# Side-chain replacements in a minibinder against LolB

A lysine flanked by a row of arginines marks the site studied here, on the β-sheet of the gammaproteobacterial outer-membrane lipoprotein LolB. All structures and outcomes below are computed predictions about the interface, and none is an experimental measurement.

Target sequence: MSRGLPLALSVLLVLAGCAGQDTREAGSLSWLEHSNRMQQLNHWTAHGKLALHSGERAETAAILWQQHGPSTRLRLSGPMGVSATTITSDGQQMEVHQGKERRTFDISTPDAITLNTGWDLPLHALPYWLKGIPSPDSPAQLLELDTDRNLLRQLQQDDWEVHYEQYEQFNNLTLPTRLRIQRDATSVRMIIRDWQALPG

Starting binder, 88 residues: DEELLGMGYVELEKDGQIYAIFMWLDRNPKGRQVLDVIFRNMKDDDEIKDYLFLFPKGFKKTPKEVFKEYIKAFQKENPEYKIILENL

Predicted starting complex, target first:
Amino acid sequence: MSRGLPLALSVLLVLAGCAGQDTREAGSLSWLEHSNRMQQLNHWTAHGKLALHSGERAETAAILWQQHGPSTRLRLSGPMGVSATTITSDGQQMEVHQGKERRTFDISTPDAITLNTGWDLPLHALPYWLKGIPSPDSPAQLLELDTDRNLLRQLQQDDWEVHYEQYEQFNNLTLPTRLRIQRDATSVRMIIRDWQALPG
Amino acid sequence: DEELLGMGYVELEKDGQIYAIFMWLDRNPKGRQVLDVIFRNMKDDDEIKDYLFLFPKGFKKTPKEVFKEYIKAFQKENPEYKIILENL
């Protein structure tokens, strides 16, 4: 893997030639640096909302996602009388707590985790997709960049389609704030109003 | 520091289709109340609209009061939607 630092800087300087604000980095080298930066972001909190449609089921919830290395805590809060659902993981096991019920799953087996939780989502890949990068656990089937910014526009991985509709700046990081994740009859729109990165 | 104060939900009908308004009232870390709203078609996830309203400092209405005021304003501006279920 090459960063190509001298080449990327030369290409950037050429693109600034029309006195515009076209100082954006171009090509895959800017994506590679962005992607590496997102891979190193292991401590963060995301606040937002999601709308799920799966078959005849439609769910809407507020989300609070807290990530600390391999440890995940995801809280879902729905207004239709649904009790708050908390999902925690240490990177190997996932625990779903809803009301008085508590269920534990081995997340090293993606299909089993998705099927056993009643959620049709690949929870081990979502932390990466949420940050705007592919999961490291399998090759991407399609990786399409927004050529102006060298950020993901569309990703296909594990037979899911991820469409990135909006990005915003948070503490010198460019992070998704609106995305759609879909496969077959399942579609999830996620709207993230705030990202908090913990430097440590 | 962020605190969920309450949740509300309304179903509506227009032209044979079912819509919903989902509402959450939070207190942000700076102590201000925030109203989150999702308005969506219940059969077409491409028709999802989201809104965020930040209230001034010292704002002290209950979630039920806030949700009732929002729904009343929504009905005034969108009379073609008929409420078929309220859970505030």

The lysine is target K49. In the starting model, binder D26, D36, D46 and D50 form salt bridges across the basic patch it shares with target R178, R180, R189 and R193. Binder W24 lies over target K49 and T60 to A62, while binder M7, Y9 and F22 meet the target loop carrying P79 and M80. Each mutant is compared with its parent, the best design at that point, and every replacement is in the binder.

## The central strands and their connecting loop

D36E+D44H ranks far worse than the starting design. In the parent, D36 on the third strand pairs with target K49 and R193, whereas D44, in the following loop, only grazes target H53. The mutant cannot be placed reliably on LolB. Glutamate keeps the charge but adds a methylene, which may spoil the salt-bridge geometry, although the histidine could also be responsible.

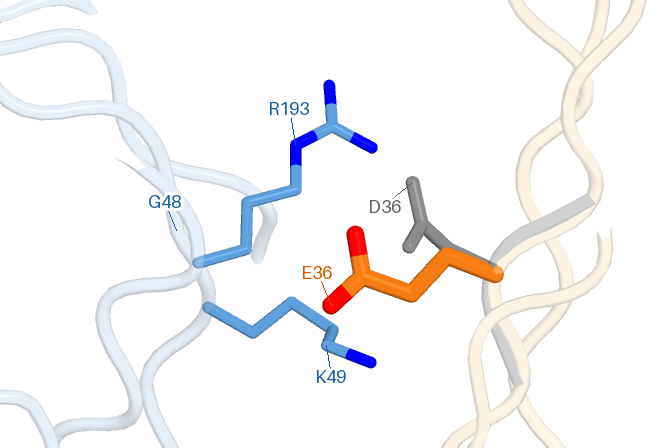
D36E overlaid on the parent's pose near target K49 and R193, with the old side chain gray, the new one orange and target residues blue. The close-ups each come from a single predicted structure, whose polar contacts are dashed; the description keeps to bonds found in a majority of the models.

R40L+D45P outperforms the parent in silico by a wide margin. On the third strand, binder R40 hydrogen-bonds to target T60 and the backbone of E59, while L40 rests against target A58 instead. In the loop, P45 keeps the aspartate's contact with target H53 and trades a hydrogen bond to target S187 for packing. Nearby, binder N41 gains a backbone hydrogen bond to target H53 and binder K43 a salt bridge to target E56, though binder D46 loses its bridge to target R189. Leucine plausibly suits the small nonpolar alanine, and proline may steady the loop, but their contributions cannot be separated. Both are carried forward.

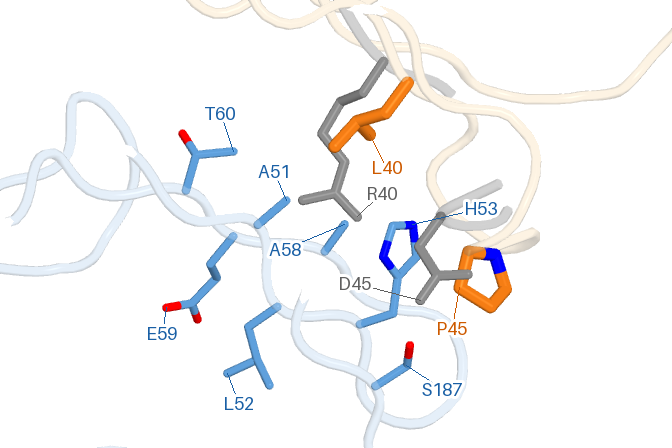
R40L+D45P with target H53, A58, E59, T60 and S187.

With I38V+I48R, the modelled interface deteriorates sharply. The parent's I38, on the third strand, lies against target T60, and its I48, on the fourth, against target R189. No dependable arrangement emerges for the mutant. An arginine facing the target's own arginines is likely to be repelled, and the shorter valine may also loosen the packing. The parent keeps both isoleucines.

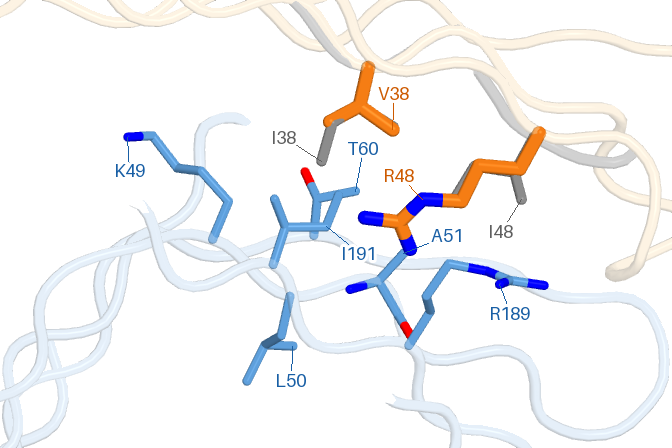
I38V+I48R overlaid on the parent's pose, with target K49, T60, R189 and I191.

## The N-terminus, loops and first two strands

D1S ranks about level with the parent. The binder's terminal aspartate has no persistent partner, and serine only brushes target H47 and Q196. So marginal a contact appears to add little, and the replacement is not kept.

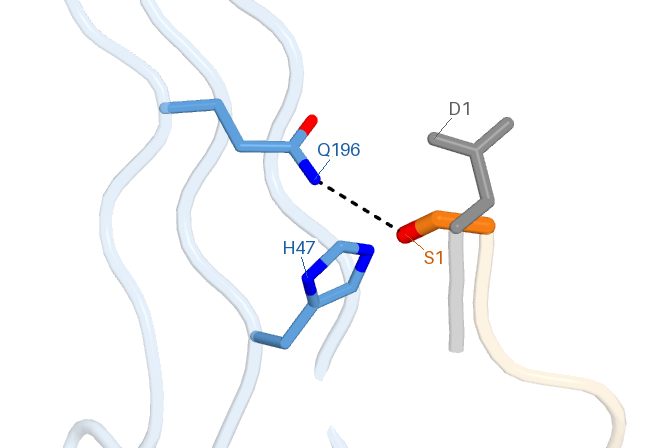
D1S beside target H47 and Q196.

D44L+P45Y underperforms heavily in silico. In the parent's loop, D44 sits at the fringe of target H53 and P45 fits against target H53 and S187; the mutant's position on LolB is uncertain. Tyrosine may be too large for the proline's place and removes its backbone constraint, while leucine puts a nonpolar group at a probably exposed position. Either could disturb the loop.

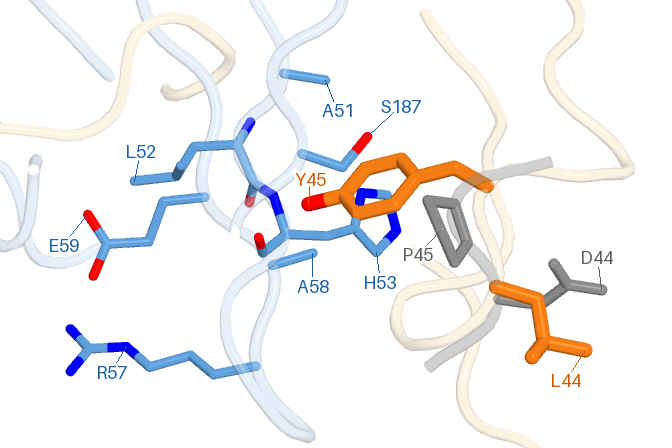
D44L+P45Y superimposed on the parent's pose, with target H53, R57, A58 and S187.

E11L+D44F also ranks far worse. Binder E11, on the first strand, makes only glancing contact with target M80, as binder D44 does with target H53, and the mutant has no well-defined placement. These slight contacts do not explain so large a drop. One possibility is that exchanging surface acids for hydrophobic groups affects the binder's fold or its charge match with the basic site.

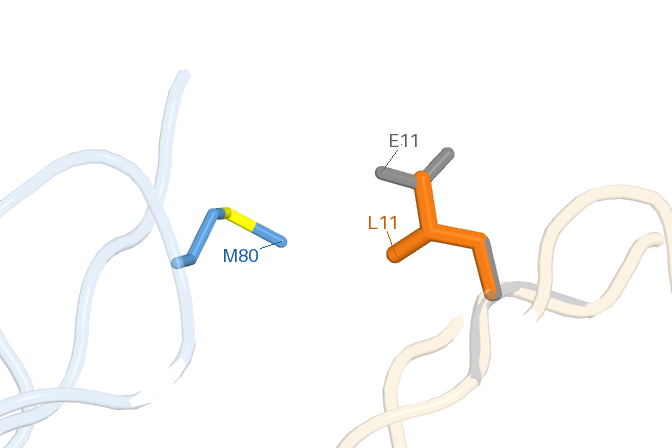
E11L overlaid on the parent's pose beside target M80.

The modelled interface deteriorates greatly with E11F+M42W. Binder E11 is only just within reach of target M80, but the binder's loop residue M42 lies against both target A58 and M80. The mutant yields no trustworthy complex. A rigid indole may not fit where flexible methionine does, though the loss of E11, shared with the previous mutant, is an equally possible cause.

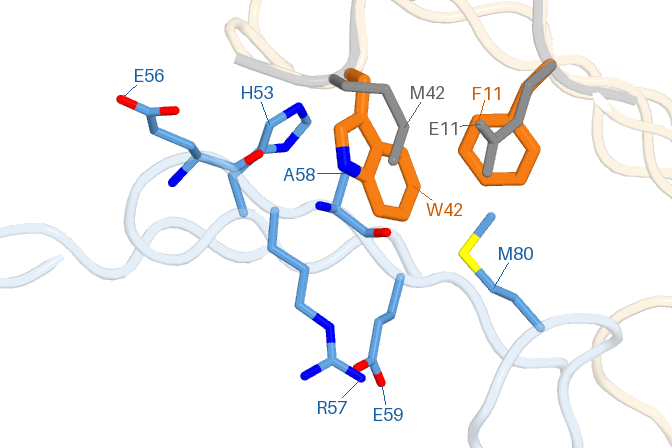
E11F+M42W superimposed on the parent's pose, with target H53, E56, A58 and M80.

E2Y ranks better than the parent. In the binder's N-terminal loop, glutamate touches target H47 and hydrogen-bonds to it. Tyrosine gives up that bond but packs against both target H47 and D194. The ring probably offers a broader surface, and it removes a negative charge near the target aspartate. As the only replacement, Y2 accounts for the gain, and it joins the parent.

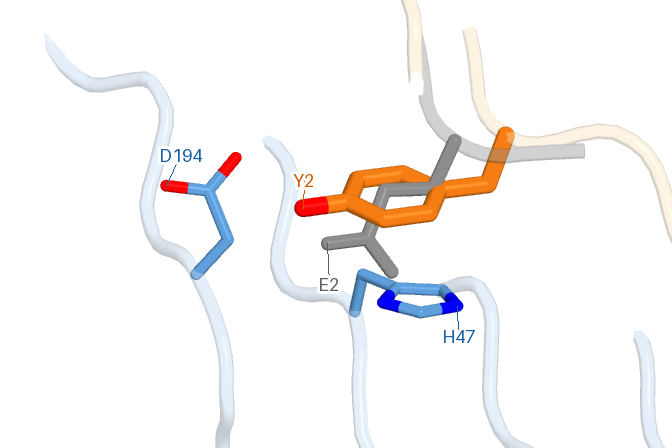
E2Y with target H47 and D194.

With F22S+P29S, the modelled interface improves greatly. On the second strand, binder F22 spans target T60, P79 and M80, whereas S22 keeps only T60 and forms a hydrogen bond to it. The binder's loop residue P29 has no stable contact, and S29 just reaches target D194. Elsewhere, binder Y2 gains packing against target R193, and binder M42 loses its packing against target A58.

A small hydroxyl side chain may match the threonine better than a bulky ring and let the sheets settle together. Removing the proline could also relax its loop, so neither serine can take sole credit. Both pass into the new parent.

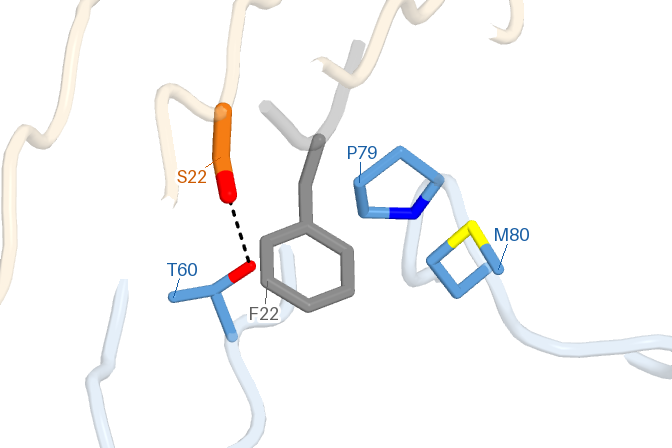
F22S with target T60, P79 and M80.

## The loop facing target H53

M42K leaves the ranking essentially unchanged. In this parent, M42 only skims target H53, E56, R57 and A58, and lysine does the same. The new charge forms no salt bridge with target E56, which suggests that a flexible side chain here contributes little directly. Methionine stays.

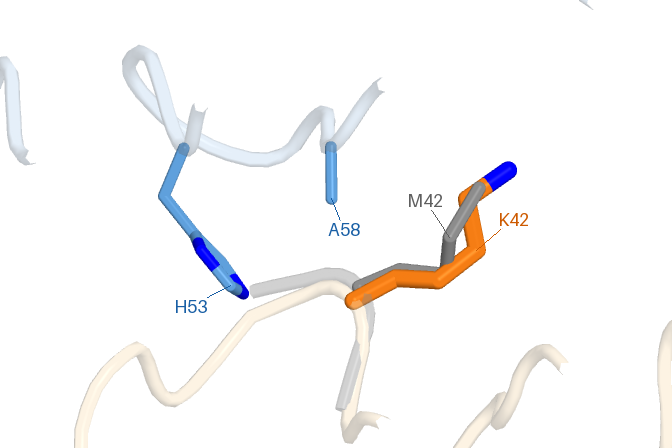
M42K near target H53 and A58.

D44N performs on a par with the parent in silico and is not adopted. Aspartate and asparagine both make only faint contact with target H53, so the charge appears dispensable in this parent. The earlier histidine, leucine and phenylalanine mutants may reflect a loop that prefers a small polar residue at binder position 44, but each also carries another replacement that could explain its result.

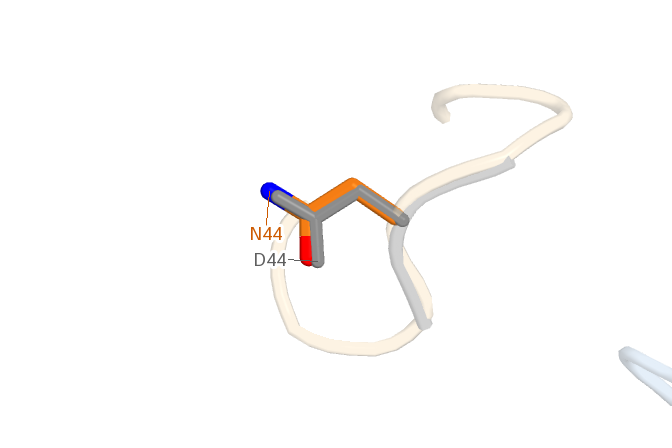
D44N, with no target residue close enough to be drawn.

## The periphery and the fourth strand

F39Y+Y51F ranks about the same as the parent. Binder position 39, on the third strand, has no lasting contact with either ring. On the fourth strand, binder Y51 lies against target L5, whereas F51 merely grazes target R193. The contact with the target's N-terminal segment thus seems to matter little, and the parent is retained.

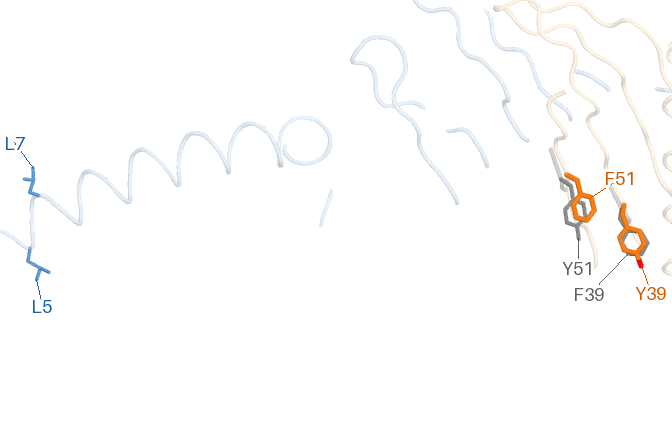
F39Y+Y51F with target L5 and L7.

The modelled interface holds steady with P45S+F74W. Binder S45 still meets target H53 but lacks the proline's packing against target S187. In the binder's helix, F74 has a slight contact with target G4 that W74 does not keep. Neither replacement is carried forward, but the result suggests that proline is not essential at position 45 and that another small residue can serve.

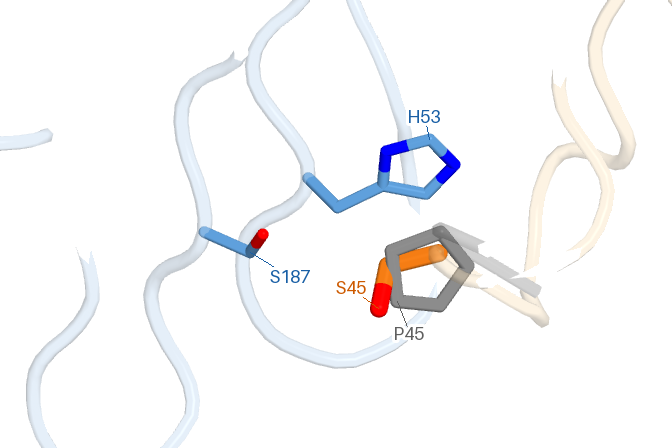
P45S with target H53 and S187.

D1S, now made in the parent carrying Y2, again makes no appreciable difference to the ranking. Aspartate and serine each brush target Q196, consistent with a loosely held chain end. D1 remains.

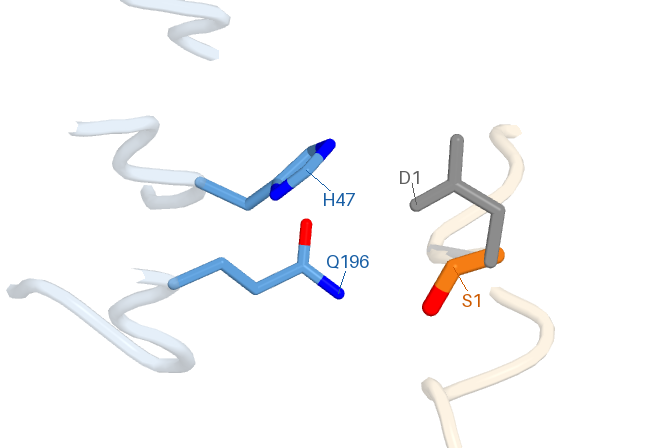
D1S near target H47 and Q196.

F39L matches the parent in silico and is not retained. Neither side chain engages LolB steadily. Because side chains alternate along a strand, position 39 probably points away from the face that binder I38 and L40 present, which would fit its tolerance of both leucine and tyrosine.

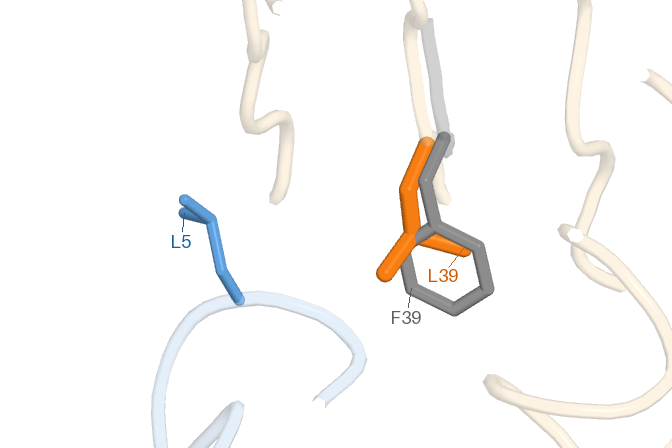
F39L with target L5.

I48F+N78K ranks neither better nor worse to any clear degree. Binder I48 rests on target R189, and the larger F48 extends to target A51 and I191 as well. The binder's loop residue N78 lightly touches target R3 and G4, while K78 has no regular partner. The binder shifts on the target, and its P45 gains a backbone hydrogen bond to target R189. The added contacts bring no net benefit, perhaps because the shift offsets them, and the parent stands.

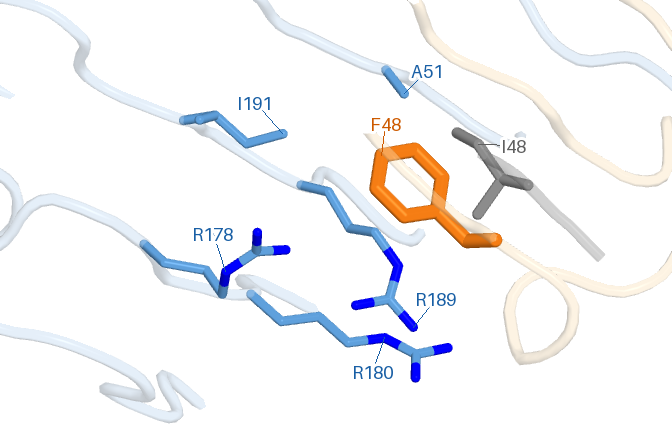
I48F with target A51, R178, R180, R189 and I191.

## The interface as a whole

The best design of the series carries E2Y+F22S+P29S+R40L+D45P. It ranks far better than the start, and its interface is predicted with confidence.

Final binder: DYELLGMGYVELEKDGQIYAISMWLDRNSKGRQVLDVIFLNMKDPDEIKDYLFLFPKGFKKTPKEVFKEYIKAFQKENPEYKIILENL

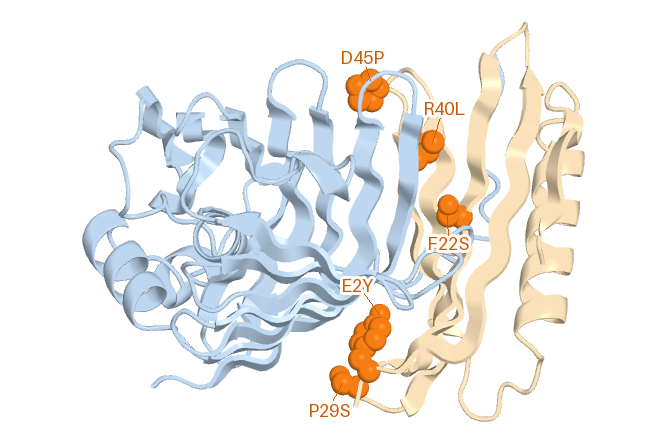
The final complex, with LolB pale blue, the binder pale orange and the side chains that differ from the start as orange spheres.

The predictions favor a binder sheet that presents acids to LolB's basic patch. In the final model, binder D26 pairs with target K49, D36 with target K49 and R193, D46 with target R180, and D50 with target R178 and R193. Nonpolar packing accompanies these charges: binder W24 and I38 cover target T60, I48 and L52 lie along target arginines, and M7 and Y9 meet the loop around target P79. Most of these positions are never varied, so their importance is inferred from contacts.

Around this core, the better-ranked binders have an aromatic residue at position 2 against target H47, a small hydrogen-bonding residue at 22 against target T60, an aliphatic residue at 40 against target A58 and a compact residue at 45 against target H53. Only the gain at position 2 is isolated, and serine at 29 may share in the gain seen with S22. Binder positions 1 and 39 tolerate the replacements tried.

The predictions disfavor mutants that lengthen the acid at binder position 36, put a positive charge at 48, make 11 hydrophobic or bring bulky side chains into the loop at 42, 44 or 45. Each of these cautions rests on paired replacements, so none is established for a single position.